# Shaping a minibinder against aphid tryptophan 2,3-dioxygenase

The target is tryptophan 2,3-dioxygenase from the pea aphid, Acyrthosiphon pisum, and the sequence used may represent just one domain. Its site is a helical surface, largely hydrophobic but dotted with serines and acidic residues.

Target sequence: MSCINGKDRVNDQQNNRRCKQNVIAANGYADYLQLDKLLDSQTMLSKQNGRVSYDEHLFIVTHQAYELWFKQILFEMDIVCKLLSANLWNNEHEMFNILKRLGRISSIIKVSLYKYR

Starting binder, 69 residues: DARRRRARRELRALAETVRLLQSAPDENVAEAASEFFERIEGEGFSDETRFHLRLLTIFIIRRKRRRRQ

This is the structural model for those sequences.
Amino acid sequence: MSCINGKDRVNDQQNNRRCKQNVIAANGYADYLQLDKLLDSQTMLSKQNGRVSYDEHLFIVTHQAYELWFKQILFEMDIVCKLLSANLWNNEHEMFNILKRLGRISSIIKVSLYKYR
Amino acid sequence: DARRRRARRELRALAETVRLLQSAPDENVAEAASEFFERIEGEGFSDETRFHLRLLTIFIIRRKRRRRQ
Repeated sequence: MSCINGKDRVNDQQNNRRCKQNVIAANGYADYLQLDKLLDSQTMLSKQNGRVSYDEHLFIVTHQAYELWFKQILFEMDIVCKLLSANLWNNEHEMFNILKRLGRISSIIKVSLYKYR
Repeated sequence: DARRRRARRELRALAETVRLLQSAPDENVAEAASEFFERIEGEGFSDETRFHLRLLTIFIIRRKRRRRQ
């Protein structure tokens, strides 16, 4: 991103390394989150049929966001279930850990369902 | 204090639900959940705790079904 603007005189090694470091820092976030895959995954049927519907794009994005939130809920539920099964909640630290995750699940559900009201 | 005692009581109910449903035969798990929920209905658990109990139940039942697939 930052290095694409084409710094003029390119001293081969120094400018390449500085440019690489800037690209890595900018791309570090995007690569870690795989944003290219995520943001390129909205394939509209209306566009493939030659009748573009921009409301279809909103539908796709909205439901992809819901699916990501639901995946996080299942991830947290798996952790909570394991902690409860192992009786690890007897100490206050693990008890608070479970309560925090349950609260997080409730918050995610509240946010995810708000748009259907 | 009383708040910590209530939290531990509610977590104990959640833990018992998990153990009961994980140990129940897959064909009996829904009945076991229903019987447990009827038992705790009068125990004064918060609406949020009852919601979490139902979520855990659904999660465990779905996991049991996926293992059989």

Nothing here is measured experimentally: both the structures and the effects on binding are computational predictions.

In the starting design, binder helix 1 rests L11 among target W89, M95, I98 and L99, while L14, A15 and V18 meet target L84. Binder helix 3 lays L55, L56 and F59 against target M77, with a salt bridge from R63 to target D78 and hydrogen bonds from E48 and H52 to target S106. Throughout, residues numbered 70 or higher are the target's, and those numbered lower are the binder's. Each mutant is made from, and compared with, the current lead, the best design so far.

## Around target D78 and S85

L56->T/R63->Y ranks worse than the starting design. Threonine shortens the side chain that lies against target M77, and tyrosine removes the positive charge paired with D78. Either could matter, but the mutant cannot be placed reliably on the target, so its contacts are unknown. The starting design is kept.

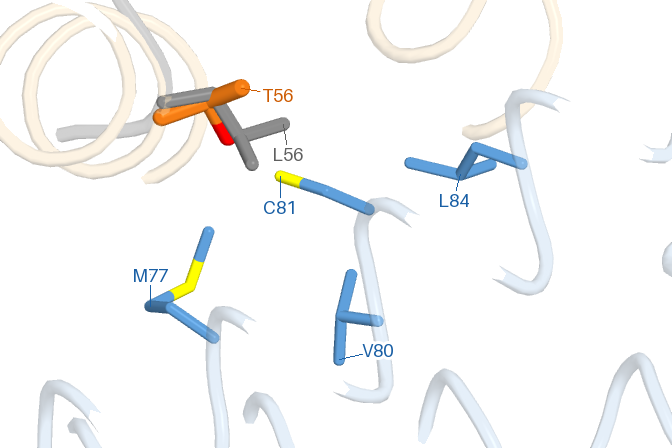
L56->T beside target M77, V80, C81 and L84, with the old side chain gray, the new one orange and target residues blue. Dashes in these pictures mark polar contacts in a single prediction; the description keeps to bonds found in a majority of the models.

R19->K/S23->A/R63->K is predicted to bind better and becomes the current lead. Where R19 has no lasting contact, K19 lies against target S85 and hydrogen-bonds to N87. K63 preserves the salt bridge to D78, and position 23 engages the target in neither form. The K19 contacts are a plausible cause, although the mutations are not tested separately.

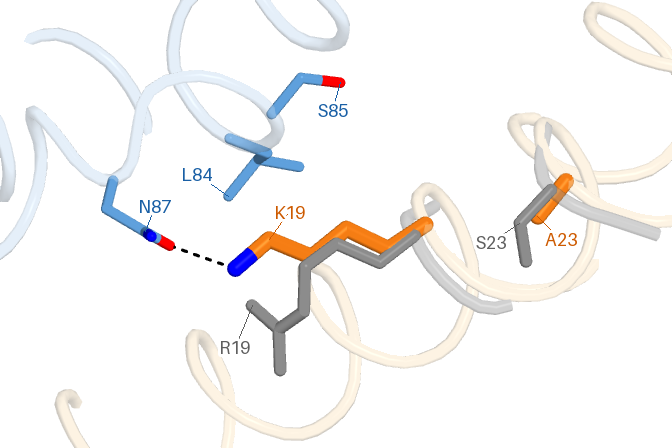
R19->K and S23->A, shown with target L84, S85 and N87.

With Q22->I/E48->P, predicted affinity is lower. Isoleucine cannot reproduce glutamine's hydrogen bond to target S85 and only grazes it. Proline gives up E48's contact with S106, which is faint in this lead, and binder L56 loses its packing against M77. These losses may add up, and neither mutation is kept.

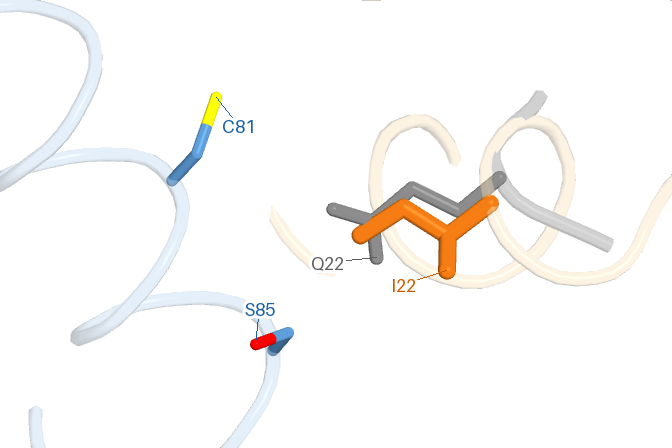
Q22->I beside target C81 and S85.

F51->Y/V59 in place of F59, written F51->Y/F59->V, brings a predicted gain, and both mutations are carried forward. Y51 meets target I109 as phenylalanine does. Valine keeps M77 and D78 but lets go of L74 and C81. Helix 1 shifts its contacts too: A7, L11 and L14 gain target L99, I98 and L102 respectively, while A15 leaves L84 and K19 leaves S85 and N87. The pair may let the whole binder settle better onto the hydrophobic surface.

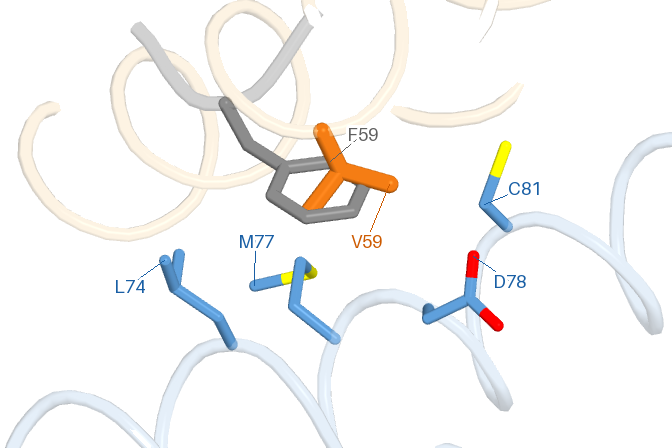
F59->V among target L74, M77, D78 and C81.

## The surface from target L74 to W89

The modelled interface deteriorates with R12->K/L14->Y/A15->F. K12 retains little of arginine's packing on target W89. Y14 adds L84 to its L102 contact, and F15 spreads from W89 onto L84 and N87, but binder A7 comes away from L99. The new rings may disturb the seating of helix 1, so touching more of the target need not mean a better fit.

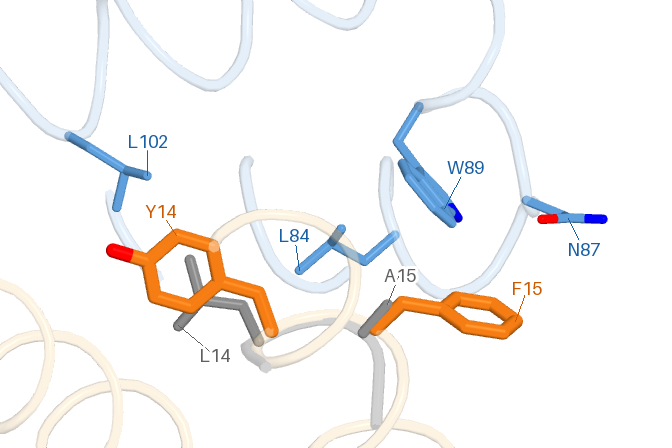
A15->F and L14->Y with target L84, N87, W89 and L102.

A15->S/V59->Y ranks far worse. S15 keeps target W89 and adds packing and a backbone hydrogen bond at L84. Y59 reaches L74 and C81 beyond valine's contacts and hydrogen-bonds to D78. Other contacts appear along helix 1, but binder A7 loses L99, L14 loses L102 and E48 loses its hydrogen bond to S106. The local additions seem to come at the expense of the wider fit.

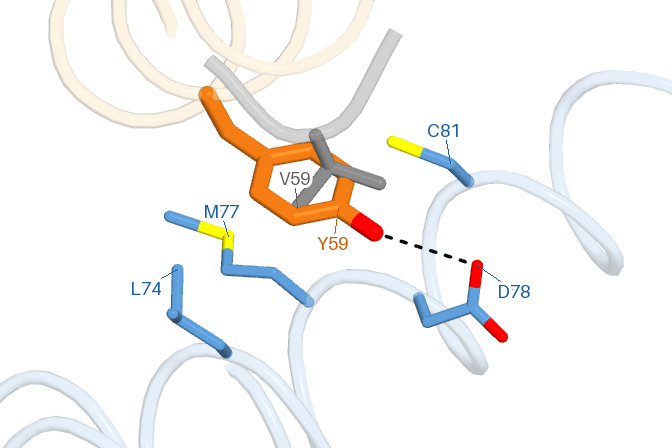
V59->Y among target L74, M77, D78 and C81.

For V18->N/Y51->M, predicted affinity is higher, making this the current lead. N18 keeps valine's packing on target L84 and hydrogen-bonds to S85, while binder Q22 gives up its own bond to that serine. Flexible M51 touches S106 as well as I109, and binder R62 gains L74. An amide suits a neighboring hydroxyl, and methionine can mould itself to a surface, so either mutation may contribute.

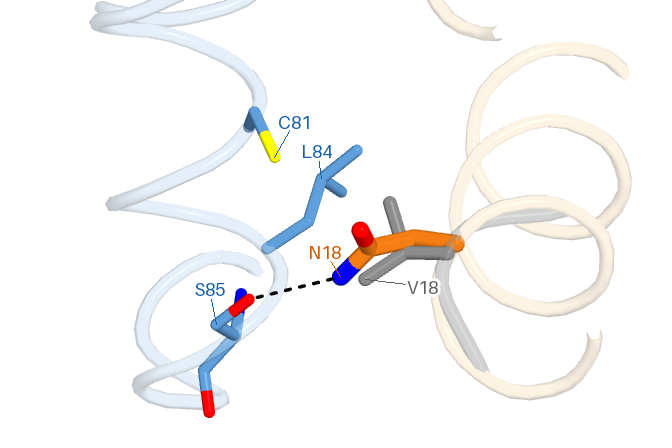
V18->N beside target C81, L84 and S85.

L14->Y/N28->D/V59->Y produces a large predicted loss. Y14 again adds target L84, and Y59 trades L74 for C81 and a hydrogen bond to D78. Position 28, on helix 2, has no stable target contact before or after. Binder A7 loses L99 and L55 loses I73 and M77, suggesting that the added bulk displaces useful packing nearby.

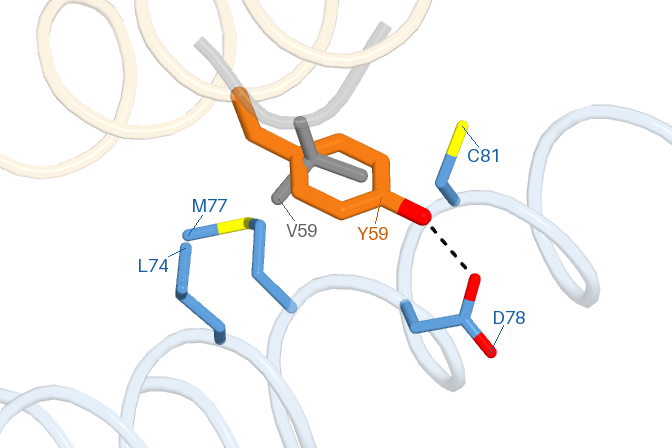
V59->Y with target L74, M77, D78 and C81.

A15->S/R62->Y is predicted to bind worse. Serine keeps alanine's packing on target W89 and adds a hydrogen bond to it, whereas Y62 fails to hold L74. Arginine's long, flexible stem can lie against a leucine in ways a rigid ring may not, which makes position 62 the likelier source of the loss.

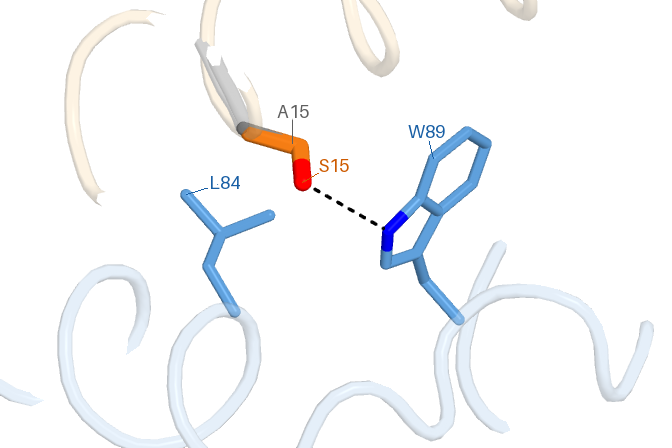
A15->S beside target L84 and W89.

## The hydrophobic patches at target M95 and M77

Predicted affinity is far lower for R4->E/L11->G. R4 only brushes target E92 and F96, and E4 loses even that, possibly repelled by E92. Glycine removes all of L11's packing with W89, M95, I98 and L99, and it also tends to destabilize helices. Emptying this hydrophobic patch is probably the larger cost.

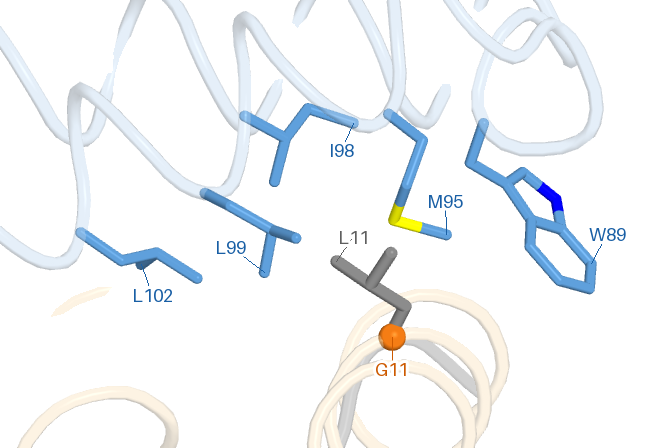
L11->G with target W89, M95, I98, L99 and L102.

R4->Y/A15->I/L56->E ranks far worse. Y4 loses arginine's faint contacts, and I15 adds target L84 while binder L11 loses W89. On helix 3, V59 gains C81 and R62 leaves L74. E56 still touches M77 and C81, but it puts a carboxylate where leucine offers hydrocarbon. Stripping water from a charge that has no partner is likely costly, even when the neighbors stay the same.

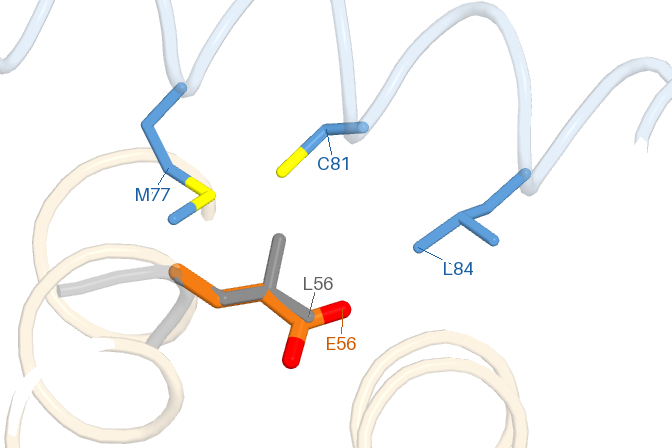
L56->E beside target M77, C81 and L84.

With N18->I/L56->F/R62->V, the modelled interface deteriorates sharply. I18 exchanges target L84 and the S85 hydrogen bond for C81. F56 extends beyond M77 and C81 to V80 and L102, and V62 no longer reaches L74. Binder L14 and A15 gain L84, but L55 loses I73 and V59 loses D78. The extra hydrophobic contact apparently cannot repay what is disrupted.

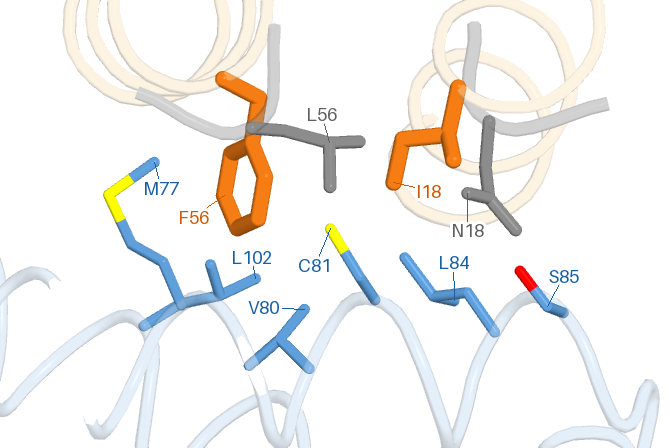
L56->F and N18->I with target M77, V80, C81, L84, S85 and L102.

A7->F/L14->V/R62->Q gives a predicted loss. F7 meets target L99 just as alanine does, finding no new partner. V14 replaces leucine's packing on L102 with glancing contacts to V80, L84 and L102, and Q62 hardly reaches L74. Binder L11 also loses L99, and M51 loses I109. Shorter side chains at 14 and 62 may loosen the fit, though the ring at 7 could share the blame.

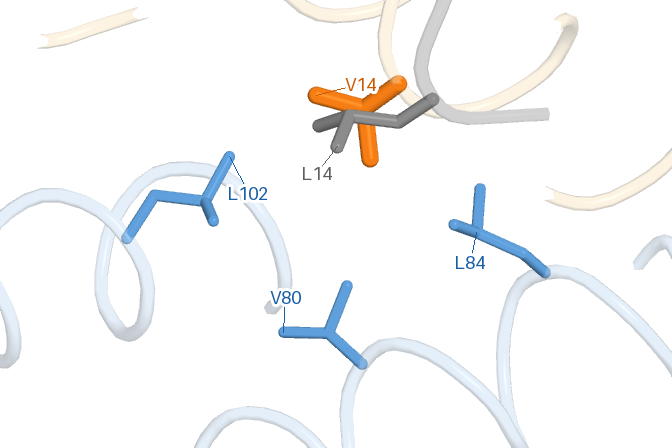
L14->V beside target V80, L84 and L102.

L11->V/L14->Y is predicted to bind far worse. V11 keeps target W89, M95 and L99 but not I98, while Y14 spans L84 and L102. Binder L56 gains L84, and A7 loses L99. Shrinking one side chain while enlarging another a helical turn away may tilt helix 1 off its patch.

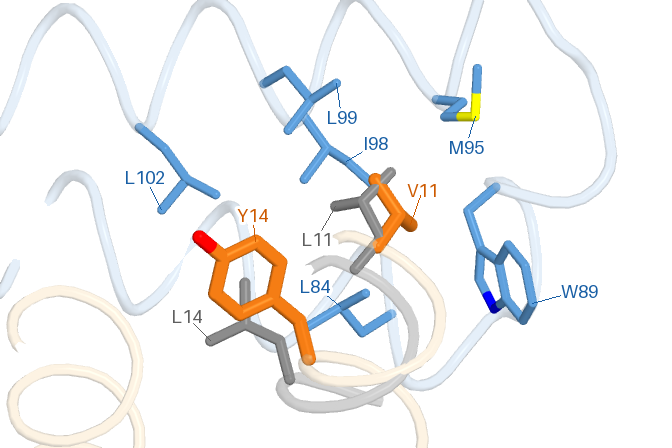
L11->V and L14->Y with target L84, W89, M95, I98, L99 and L102.

## Along the contact faces of helices 1 and 3

V59->Y/R62->Y ranks worse. Y59 keeps valine's partners and adds target C81 and a hydrogen bond to D78, while Y62 loses L74. Binder L14 parts from L102, and L55 from I73 and M77. Every mutant carrying Y59 sheds packing elsewhere, which suggests that the ring is too bulky here, although it is never tested alone.

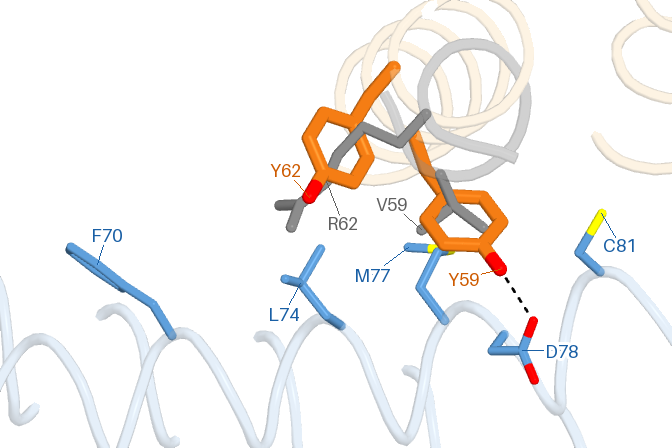
V59->Y and R62->Y with target F70, L74, M77, D78 and C81.

For L14->Y/A15->S, predicted affinity is lower. Y14 keeps target L102 and adds L84, S15 adds a hydrogen bond to W89, and binder R8 gains one to the backbone of N90. These contacts do not explain the result, but tyrosine at 14 accompanies a predicted loss every time it appears.

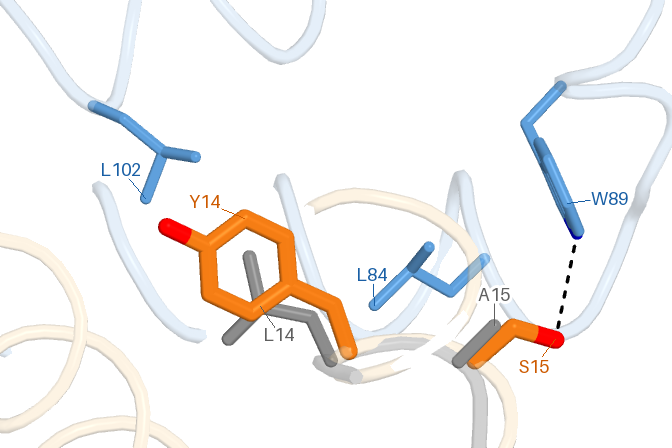
L14->Y and A15->S beside target L84, W89 and L102.

L11->V/A15->S ranks about the same, so the current lead stays. Valine holds all of leucine's partners, target W89, M95, I98 and L99, and serine adds its hydrogen bond to W89. Both mutations appear tolerable, at least together. By inference, the earlier predicted losses involving either one owe more to the accompanying tyrosines.

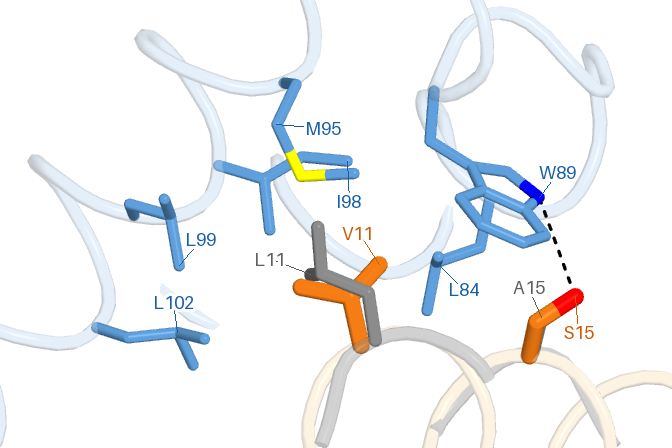
L11->V and A15->S with target L84, W89, M95, I98, L99 and L102.

A7->V/I60->L/K63->P brings a large predicted loss. V7 keeps target L99 and L60 sits more firmly on C81, but proline eliminates the salt bridge to D78. Binder Q22 regains its bond to S85, while L11 loses I98 and both V59 and R62 lose L74. Proline lacks the backbone hydrogen that a helix relies on, so it may distort helix 3 as well as removing the charge.

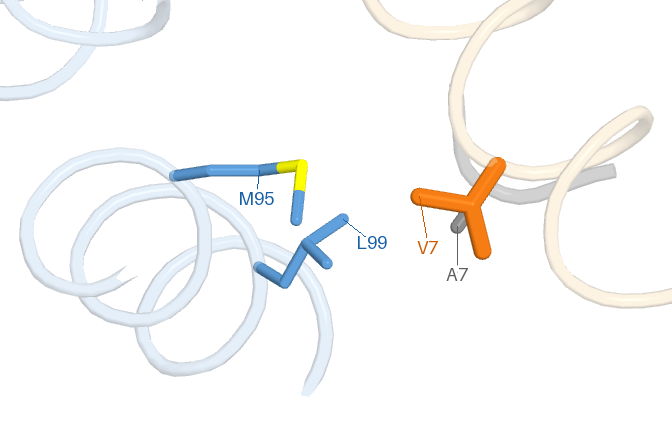
A7->V beside target M95 and L99.

L14->D/N18->D is predicted to bind far worse, and no dependable bound arrangement emerges. In the current lead, L14 covers target L102, and N18 touches L84 while hydrogen-bonding to S85. Aspartates would bring negative charges close to those leucines and to each other, a plausible reason for the loss.

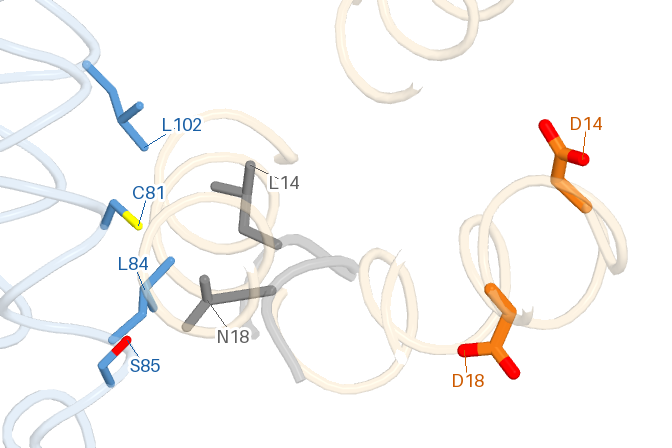
N18->D and L14->D laid onto the current lead's pose, with target C81, L84, S85 and L102.

## The whole interface

The best design is the lead established by V18->N/Y51->M, and it ranks far better than the start. Relative to the starting sequence, it carries V18->N/R19->K/S23->A/F51->M/F59->V/R63->K.

Final binder: DARRRRARRELRALAETNKLLQAAPDENVAEAASEFFERIEGEGFSDETRMHLRLLTIVIIRKKRRRRQ

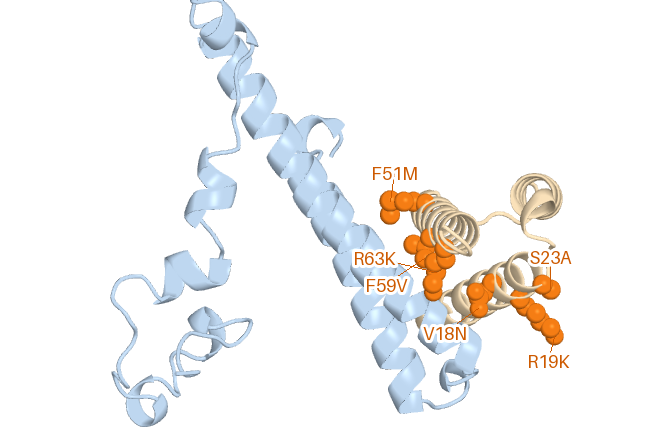
The final complex, with the target pale blue, the binder pale orange and side chains that differ from the start as orange spheres.

Because the mutations come in groups, the preferences of single positions are inferences. On binder helix 1, the predictions favor an aliphatic side chain at 11 against target W89, M95, I98 and L99, with leucine retained and valine tolerated alongside S15. They also favor leucine at 14 against L102, small residues at 7 and 15 facing L99 and W89, and a neutral hydrogen-bonding asparagine at 18 beside S85. Binder R8, never varied, supplies a salt bridge to E92.

On helix 3, the predictions favor methionine at 51 near target I109, leucines at 55 and 56 over M77, and compact valine at 59. Long, basic side chains suit 62 and 63, where arginine lies on L74 and lysine pairs with D78. Binder E48 and H52 provide hydrogen bonds to S106.

The predictions disfavor tyrosine at 14, 59 or 62, glycine at 11, proline in helix 3, and acidic residues facing the hydrophobic surface. Overall, they favor moderately sized side chains that let both helices sit against the target at once, over bulkier ones that win a local contact and lose packing elsewhere.